# Fitting a helical minibinder to a DsbA-like thioredoxin domain

A surface that mixes charged and greasy residues sets a binder an awkward problem. Nonpolar side chains gain from being covered, while polar groups give up their water and need suitable partners in return. Our target, a DsbA-like thioredoxin domain-containing protein from Pseudomonadota, presents such a mixture across its helices, strands and loops.

The target sequence is: MIKAYIDFKSLECFLAIEPIIALAEEFGVSIDWQPFSSRPRALPTQVDDETVTQTHHRVRAESEHRLRHLYASVRGYKIPSDSATKDSTRALIRLNQITGDRTAFVKQAFEACWLENRNLDDASLLDQICMTASAALDPTKNDLEEVQATAEEAGLFDAPTFVIAGQLFMGRAHIPWMRELLQQA

The starting design is a 67-residue minibinder with three helices: GAMEEAEAFVKEILDFVEDNDVSFKEYLELRKKLQDKYKESRGNEDLIDEYKYGIEDLDKIYFKKNR

Backbone model:
Amino acid sequence: MIKAYIDFKSLECFLAIEPIIALAEEFGVSIDWQPFSSRPRALPTQVDDETVTQTHHRVRAESEHRLRHLYASVRGYKIPSDSATKDSTRALIRLNQITGDRTAFVKQAFEACWLENRNLDDASLLDQICMTASAALDPTKNDLEEVQATAEEAGLFDAPTFVIAGQLFMGRAHIPWMRELLQQA
Amino acid sequence: GAMEEAEAFVKEILDFVEDNDVSFKEYLELRKKLQDKYKESRGNEDLIDEYKYGIEDLDKIYFKKNR
């Protein structure tokens, strides 16, 4: 079992989807997809009176931005410069309400968001994706805020985060280590 | 102040893992210390970022040394 905390407005999450699915398939384990509203990742602008630490953080964020886009380019993705999805809350609510396997919905929602630059705040689009993914919904599941708070209390601070055997792995860079843990199970 | 303390704490952990052969259990314990600091820093974006980058760097160092 891999628990995967994801946010559809996160490019880093989108770039992790295929790798984590491939890992799960390699070991015949399921993925428990969970919603997690991520911190905004807007690039900081340079200001005149930056501290050394603020400069470091800005330069690091710029470097990570370039690396994400380089990775996307290597995968043949054309990432939109101005994403249509500003608020992913409606999509996270829908994810939270899916009973059974959420993988098809997750893949299709990320693709609609990042490959087609569609707005996941559009309820009609989410209905269409649920239909295409054959997703069954429990509309009485309205606990997104409680799911978020519980995850934050457990130590999550950003998405994507993967949990294997109670251990937290932030980002796709740790897949080789996650593979080792799955081999030991 | 708080930022200088954060920078020193992160550096101490990263130097320790760089300079020593730490076990997986030790790595998880050090990682948890940084995660606890991250949680305590709620509301202070500069502290949050410092501890977040510390955790990322800890993972990179540990993984690189244990390939």
């Amino acid at each position: 079992m891999i628990k995967a905390y994801i946010d559809f407005k996160s490019l880093e999450c989108f770039l992790a989807i295929e790798p984590i699915i491939a890992l799960a398939e390699e070991f015949g384990v399921s993925i428990d997809w969970q919603p997690f509203s991520s911190r905004p990742r807007a690039l900081p602008t340079q200001v005149d009176d930056e501290t050394v630490t603020q400069t470091h953080h800005r330069v690091r964020a710029e470097s990570e931005h370039r690396l994400r886009h380089l990775y996307a380019s290597v995968r043949g993705y054309k990432i939109p410069s101005d994403s249509a999805t500003k608020d992913s809350t409606r999509a996270l609510i829908r994810l939270n309400q899916i009973t059974g396997d959420r993988t098809a919905f997750v893949k299709q929602a990320f693709e609609a968001c990042w490959l087609e630059n569609r707005n996941l705040d559009d309820a009609s689009l989410l209905d269409q994706i649920c239909m295409t993914a054959s997703a069954a919904l429990d509309p009485t599941k309205n606990d997104l805020e409680e799911v978020q708070a519980t995850a934050e209390e457990a130590g999550l601070f950003d998405a994507p985060t993967f949990v294997i055997a109670g251990q937290l792995f932030m980002g796709r860079a740790h897949i080789p280590w996650m593979r080792e843990l799955l081999q030991q199970a | 102040g708080a930022m200088e303390e954060a920078e020193a704490f992160v550096k101490e952990i990263l130097d320790f893992v760089e300079d020593n052969d730490v076990s997986f259990k030790e790595y998880l314990e050090l990682r948890k210390k940084l995660q606890d600091k991250y949680k305590e820093s709620r509301g202070n974006e500069d502290l949050i970022d410092e501890y977040k980058y510390g955790i990322e760097d800890l993972d990179k160092i540990y993984f690189k040394k244990n390939r």

Every structure and every effect on binding described here comes from a computer model, and none is measured. Each trial is compared with the parent sequence, meaning the best design up to that point.

## The binder's third helix and its amino terminus

Is it true that E56T strengthens predicted binding? Glu56, on the binder's third helix, forms a salt bridge with target Arg60 and rests against target Met170, but also lies near the like-charged target Glu64. No, predicted binding is essentially unchanged, and the parent sequence stays. Threonine only grazes target Arg60, Met170 and His174. Losing an attraction and a repulsion together may roughly cancel out.

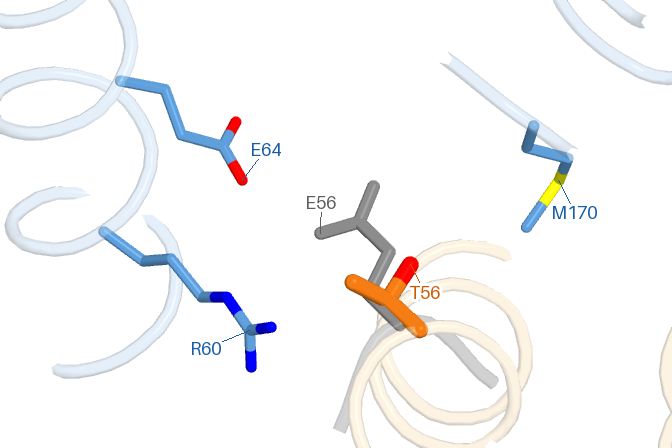
E56T near target Arg60, Glu64 and Met170, with the old side chain in gray, the new one in orange and target residues in blue. Here and below, any dashes link polar atoms that lie close in one sampled model; the text follows the consensus of the predictions, so the two can differ.

Is E56V, which trades the same salt-bridging glutamate for a nonpolar residue, bad news for binding? The prediction is neither good nor bad. Valine makes only glancing contact with target Arg60 and Met170, while elsewhere binder Asp46 meets target Gln54 and binder Arg67 pairs with target Glu180. Valine and threonine have nearly the same shape, so their similar outcomes suggest that the hydroxyl matters little on this branched side chain.

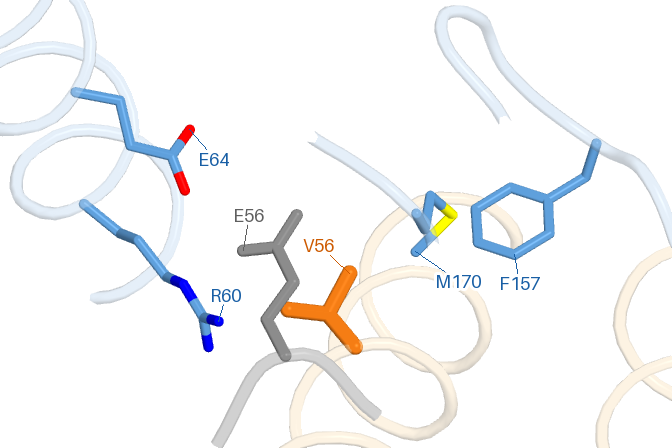
E56V with target Arg60, Glu64, Phe157 and Met170.

In what direction, if any, does M3S move binding? Met3, in the binder's first helix, just reaches target Thr53. Predicted binding stays put. Serine brushes the same threonine, and this marginal position probably contributes little with either side chain.

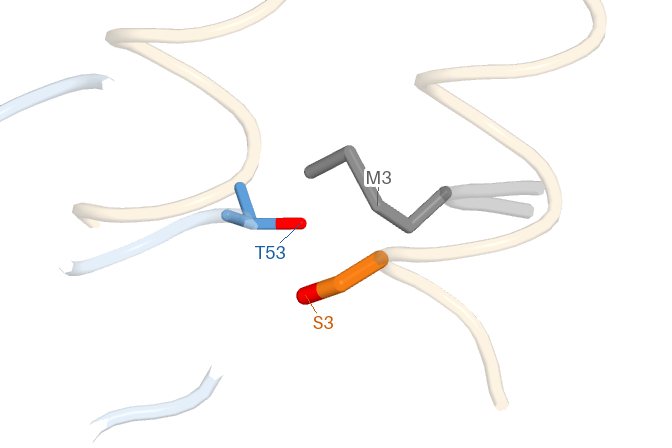
M3S beside target Thr53.

## Across the target's strands and loops

What verdict describes the effect of L28F, Y38F and D59N together? Binder Leu28 grazes target Gln167, binder Tyr38 leans on target Phe157, and binder Asp59 hydrogen-bonds to target His174. Negligible, the model says, although the binder shifts position. Phe28 now lies against target Gln167 and Leu181, Phe38 against target Phe157, Leu168 and Met170, and Asn59 against target Trp177. The His174 bond is gone, as is binder Lys52's contact with target Phe157. Gains and losses may balance, but the three replacements cannot be judged separately.

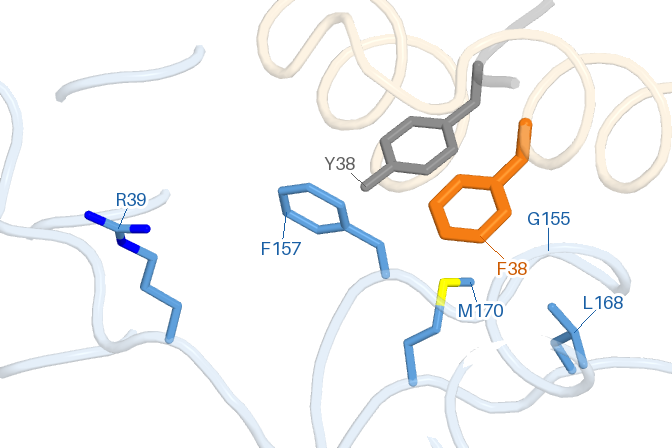
Y38F with target Arg39, Gly155, Phe157, Leu168 and Met170.

Is it true that I48R improves binding? Binder Ile48, on the third helix, lightly touches target Arg39. No, computed binding is about the same. The new arginine puts a positive charge near target Arg39, with no evident penalty, perhaps because both flexible side chains can stay in water.

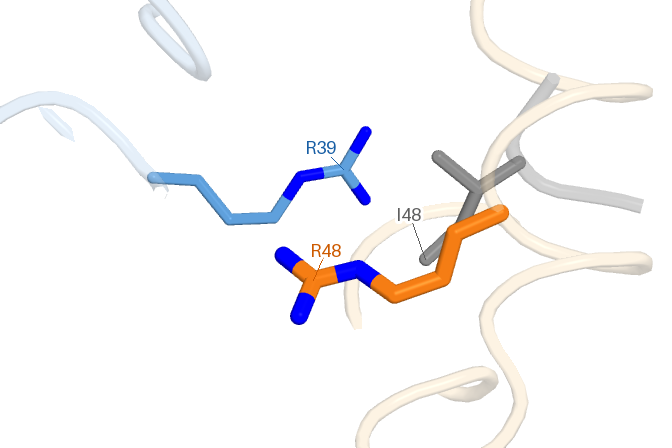
I48R beside target Arg39.

Is R31E bad news? Arg31, on the binder's second helix, hydrogen-bonds to the backbone of target Leu168, a strand residue. Yes, the prediction is far worse, and the model can no longer place the binder with confidence. Arginine can donate hydrogen bonds to a backbone carbonyl, whereas the shorter, negative glutamate cannot. That lost bond is a plausible cause, though such an uncertain structure cannot confirm it.

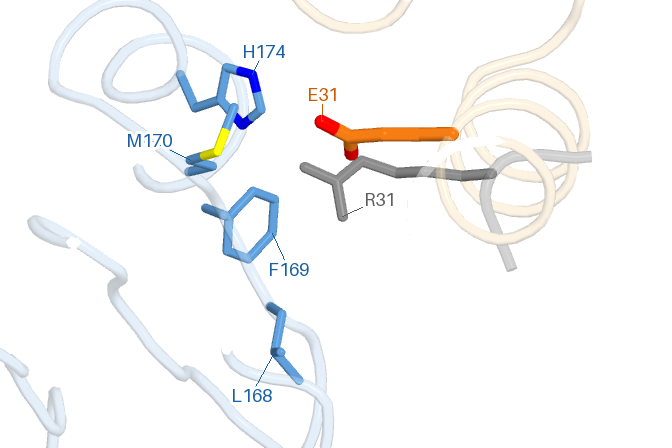
R31E with target Leu168, Phe169, Met170 and His174.

Which way, if any, do Q35R, R42E and D59P together move binding? Binder Gln35 skims target Gly155 and Leu168, the binder's loop residue Arg42 skims target Glu152, and binder Asp59 bonds to target His174. Downward, by the model's estimate. Arg35 reaches the backbone of target Glu152 and lies on target Phe157, Glu42 finds no lasting partner, and Pro59 touches target His174 without the hydrogen bond. Proline may strain the third helix, and Glu42 may be unwelcome near an acidic patch, but neither can be singled out.

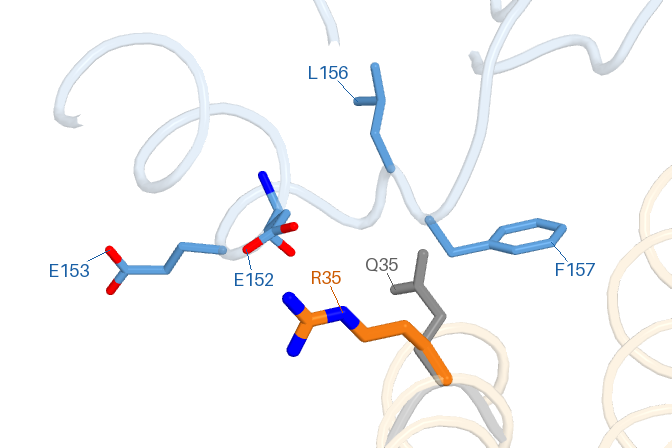
Q35R with target Glu152, Glu153, Leu156 and Phe157, with the old binder overlaid on the new pose.

## Target His57 and the Phe157 loop

How would one word sum up E50D? Glu50, on the binder's third helix, hydrogen-bonds to target His57. Decline is the prediction. Aspartate keeps that bond, so the contacts do not explain the loss. Its shorter reach or weaker preference for helices could be responsible.

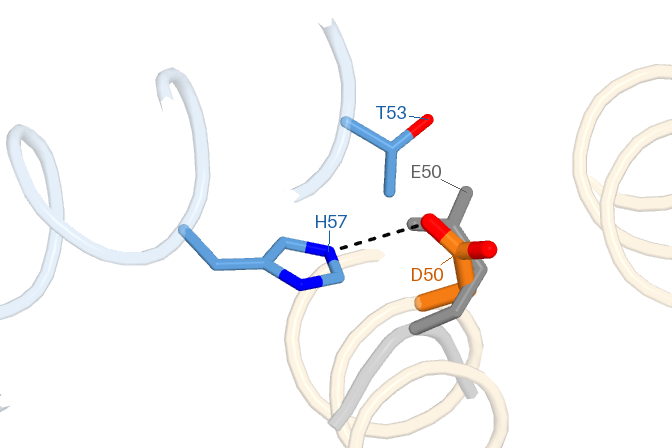
E50D with target Thr53 and His57.

Is it true that Q35W tightens binding? Binder Gln35 has only slight contact with target Gly155 and Leu168. No, expected binding hardly moves, and the starting design remains the parent sequence. Tryptophan spreads over target Glu153, Gly155 and Phe157 and hydrogen-bonds to the Gly155 backbone. Covering more surface does not guarantee a gain, perhaps because much of this patch is polar.

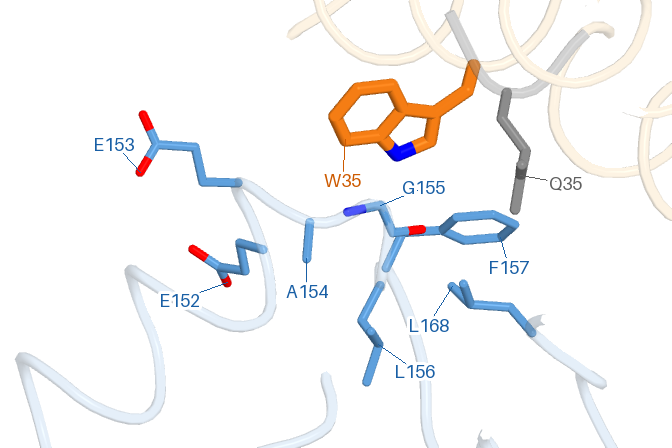
Q35W with target residues Glu152 through Phe157 and Leu168.

## Target Arg60 and the strand around Gln167

Is E56S bad news for binding? Binder Glu56 still pairs with target Arg60, touches target Met170 and sits near target Glu64. No, it is very good news: predicted binding improves greatly, and this becomes the parent sequence.

Serine itself only brushes target Arg60 and His174, but the binder settles into a different position. Binder Gln35 now bonds to the backbone of target Gly166, and both it and binder Tyr38 rest on target Leu168, while binder Lys52 leaves target Phe157. Removing the charge cannot be the whole explanation, since threonine and valine do that too. More likely, the small, unbranched serine leaves room for the binder to seat itself better against the strand.

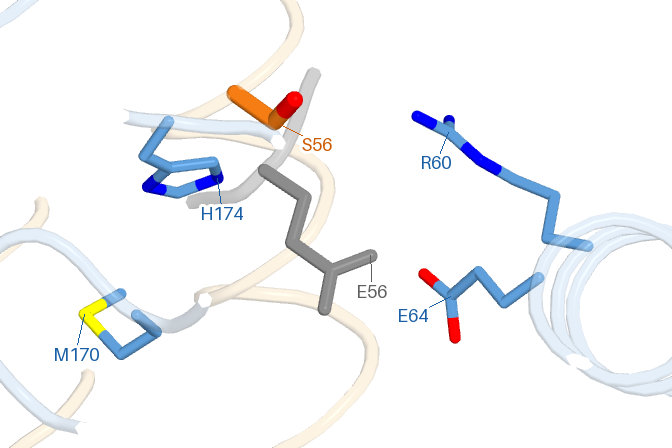
E56S with target Arg60, Glu64, Met170 and His174.

Where, if anywhere, does Q35I take binding? In this parent sequence, binder Gln35 hydrogen-bonds to the backbone of target Gly166 and Leu168 and lies along target Gln167 and Leu168. Steeply downward, in the model. Isoleucine touches only target Gly155, the binder moves, and binder Arg31 loses its hold on target Leu168 and Phe169. A hydrocarbon side chain cannot replace the amide's hydrogen bonds. Tryptophan was probably tolerated because, in the earlier arrangement, Gln35 had no such bonds to lose.

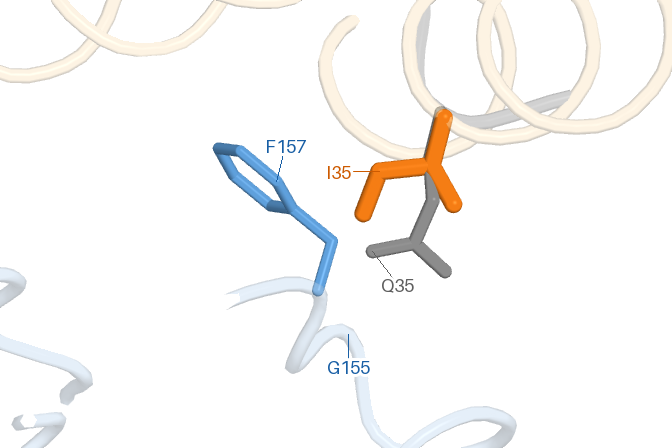
Q35I with target Gly155 and Phe157, with the old binder overlaid on the new pose.

What does K32M do? Lys32, on the binder's second helix, has no consistent contact with the target. Improvement, according to the prediction, and Met32 is carried forward. It lightly touches target Gly166 and Gln167. An uncharged side chain may sit more comfortably at the rim of the strand, though such faint contacts explain little.

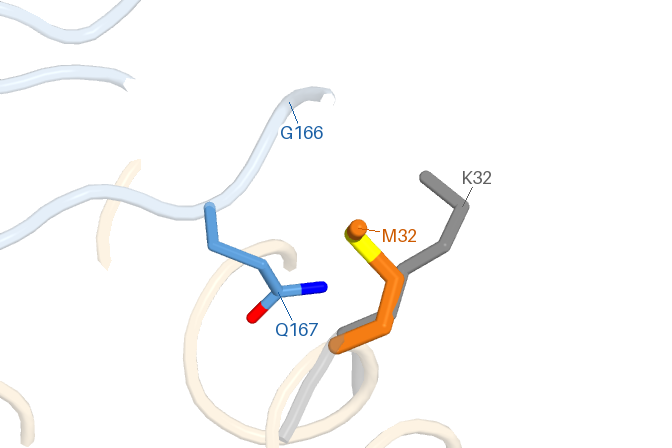
K32M beside target Gly166 and Gln167.

## The aromatic contacts and target Arg41

Is it true that Y38M, Y53L and D57E together strengthen binding? Binder Tyr38 covers target Phe157, Leu168 and Met170. Binder Tyr53 lies along target His57, Arg60 and Glu64, hydrogen-bonding to the last, and binder Asp57 forms a salt bridge with target Arg60. No, predicted binding gets weaker, and the set is dropped. Met38 loses target Leu168, Leu53 retains only target Arg60, and Glu57 has no stable partner. All three positions give something up, so the cost may be shared.

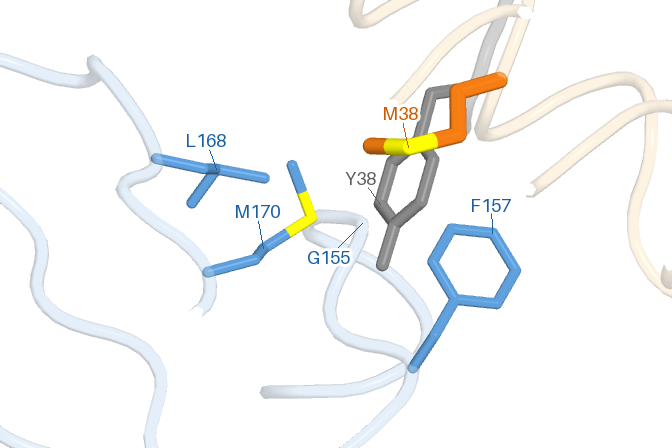
Y38M with target Gly155, Phe157, Leu168 and Met170.

Is D49S bad news? Binder Asp49 forms a salt bridge with target Arg41 and touches target His57. The model finds it neither good nor bad, so Asp49 stays. Serine keeps the histidine contact but loses the bridge, and binder Glu45 no longer nestles against target Arg41. This ion pair may be worth little because water competes well for both charges.

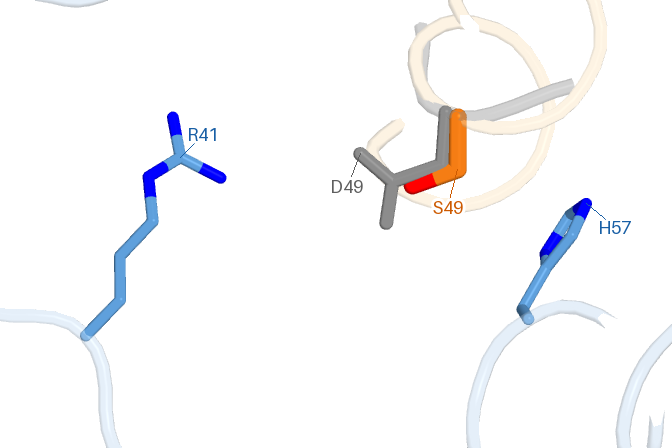
D49S with target Arg41 and His57.

## Along the binder's second helix and beyond

In what direction, if any, do A2P, Y27R and E45L together move binding? Binder Ala2 and Tyr27 make no regular contact with the target, while binder Glu45 rests on target Arg41 and forms a salt bridge with it. Upward, the model predicts, and all three enter the parent sequence.

Pro2 stays clear of the target, Arg27 pairs with target Glu180, and Leu45 keeps touching target Arg41 without the charge. Nearby, binder Phe24, Leu28 and Met32 gain contact with target Glu180, Leu181 and Gln167, respectively. The new salt bridge may help seat the second helix, but no trial isolates it.

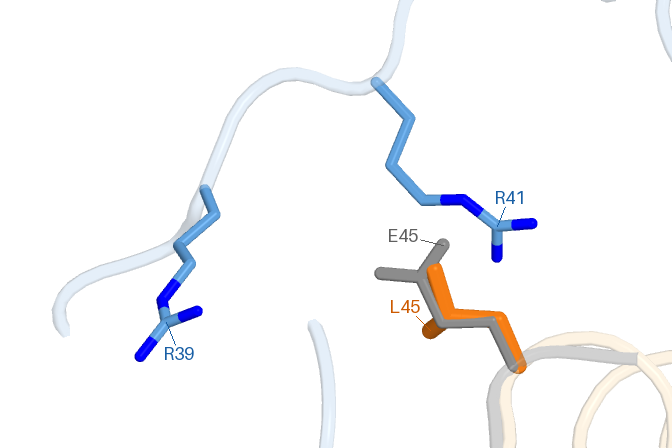
E45L with target Arg39 and Arg41.

Which verdict fits R31G? Binder Arg31 now hydrogen-bonds to target Gln167 and to the backbone of target Leu168, and lies against target Phe169. Decline, and a large one in the prediction, so the replacement is dropped. Glycine makes no steady contact, and the binder's Arg27 salt bridge and Gln35 bond to target Gly166 disappear too. Glycine can loosen a helix, but glutamate also fares badly here, which points to the loss of arginine's reach and hydrogen bonds as the common cause.

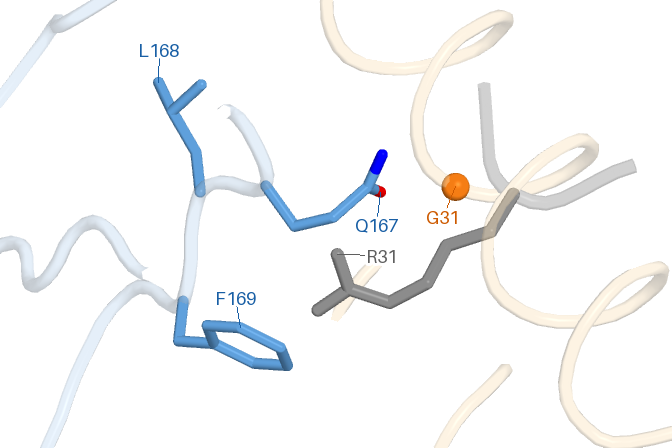
R31G with target Gln167, Leu168 and Phe169.

## What the target asks of a binder

The best design carries A2P, Y27R, K32M, E45L and E56S. It is predicted to bind far better than the starting design, with a confidently modelled interface.

Its sequence is: GPMEEAEAFVKEILDFVEDNDVSFKERLELRMKLQDKYKESRGNLDLIDEYKYGISDLDKIYFKKNR

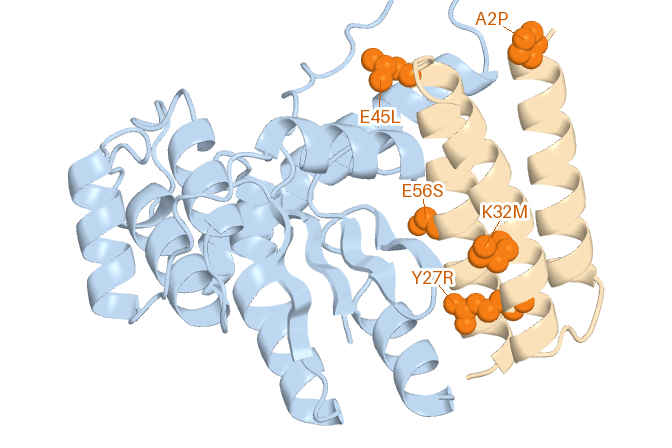
The final complex, with the target in pale blue, the binder in pale orange and side chains that differ from the start as orange spheres.

Above all, the predictions favor hydrogen bonds to the target's backbone from Gly166 to Leu168, supplied by arginine at binder position 31 and glutamine at 35. They also favor serine at binder position 56, probably for its small size and lack of branching, and methionine over lysine at 32.

Around that core, the favored design lays binder Tyr38 over target Phe157, Leu168 and Met170, and binder Phe24 and Leu28 against target Leu181. Binder Glu50, Tyr53 and Asp57 engage the target helix bearing His57, Arg60 and Glu64, while binder Arg27 pairs with target Glu180. Apart from Glu50, these residues are supported only by modelled contacts or grouped replacements. Binder positions 3, 48 and 49 appear more forgiving.

The predictions argue against an acid or glycine at binder position 31, isoleucine at 35, and aspartate at 50. They give little reason to add bulk or preserve a salt bridge for its own sake, and more reason to protect the polar side chains that reach the target's strand.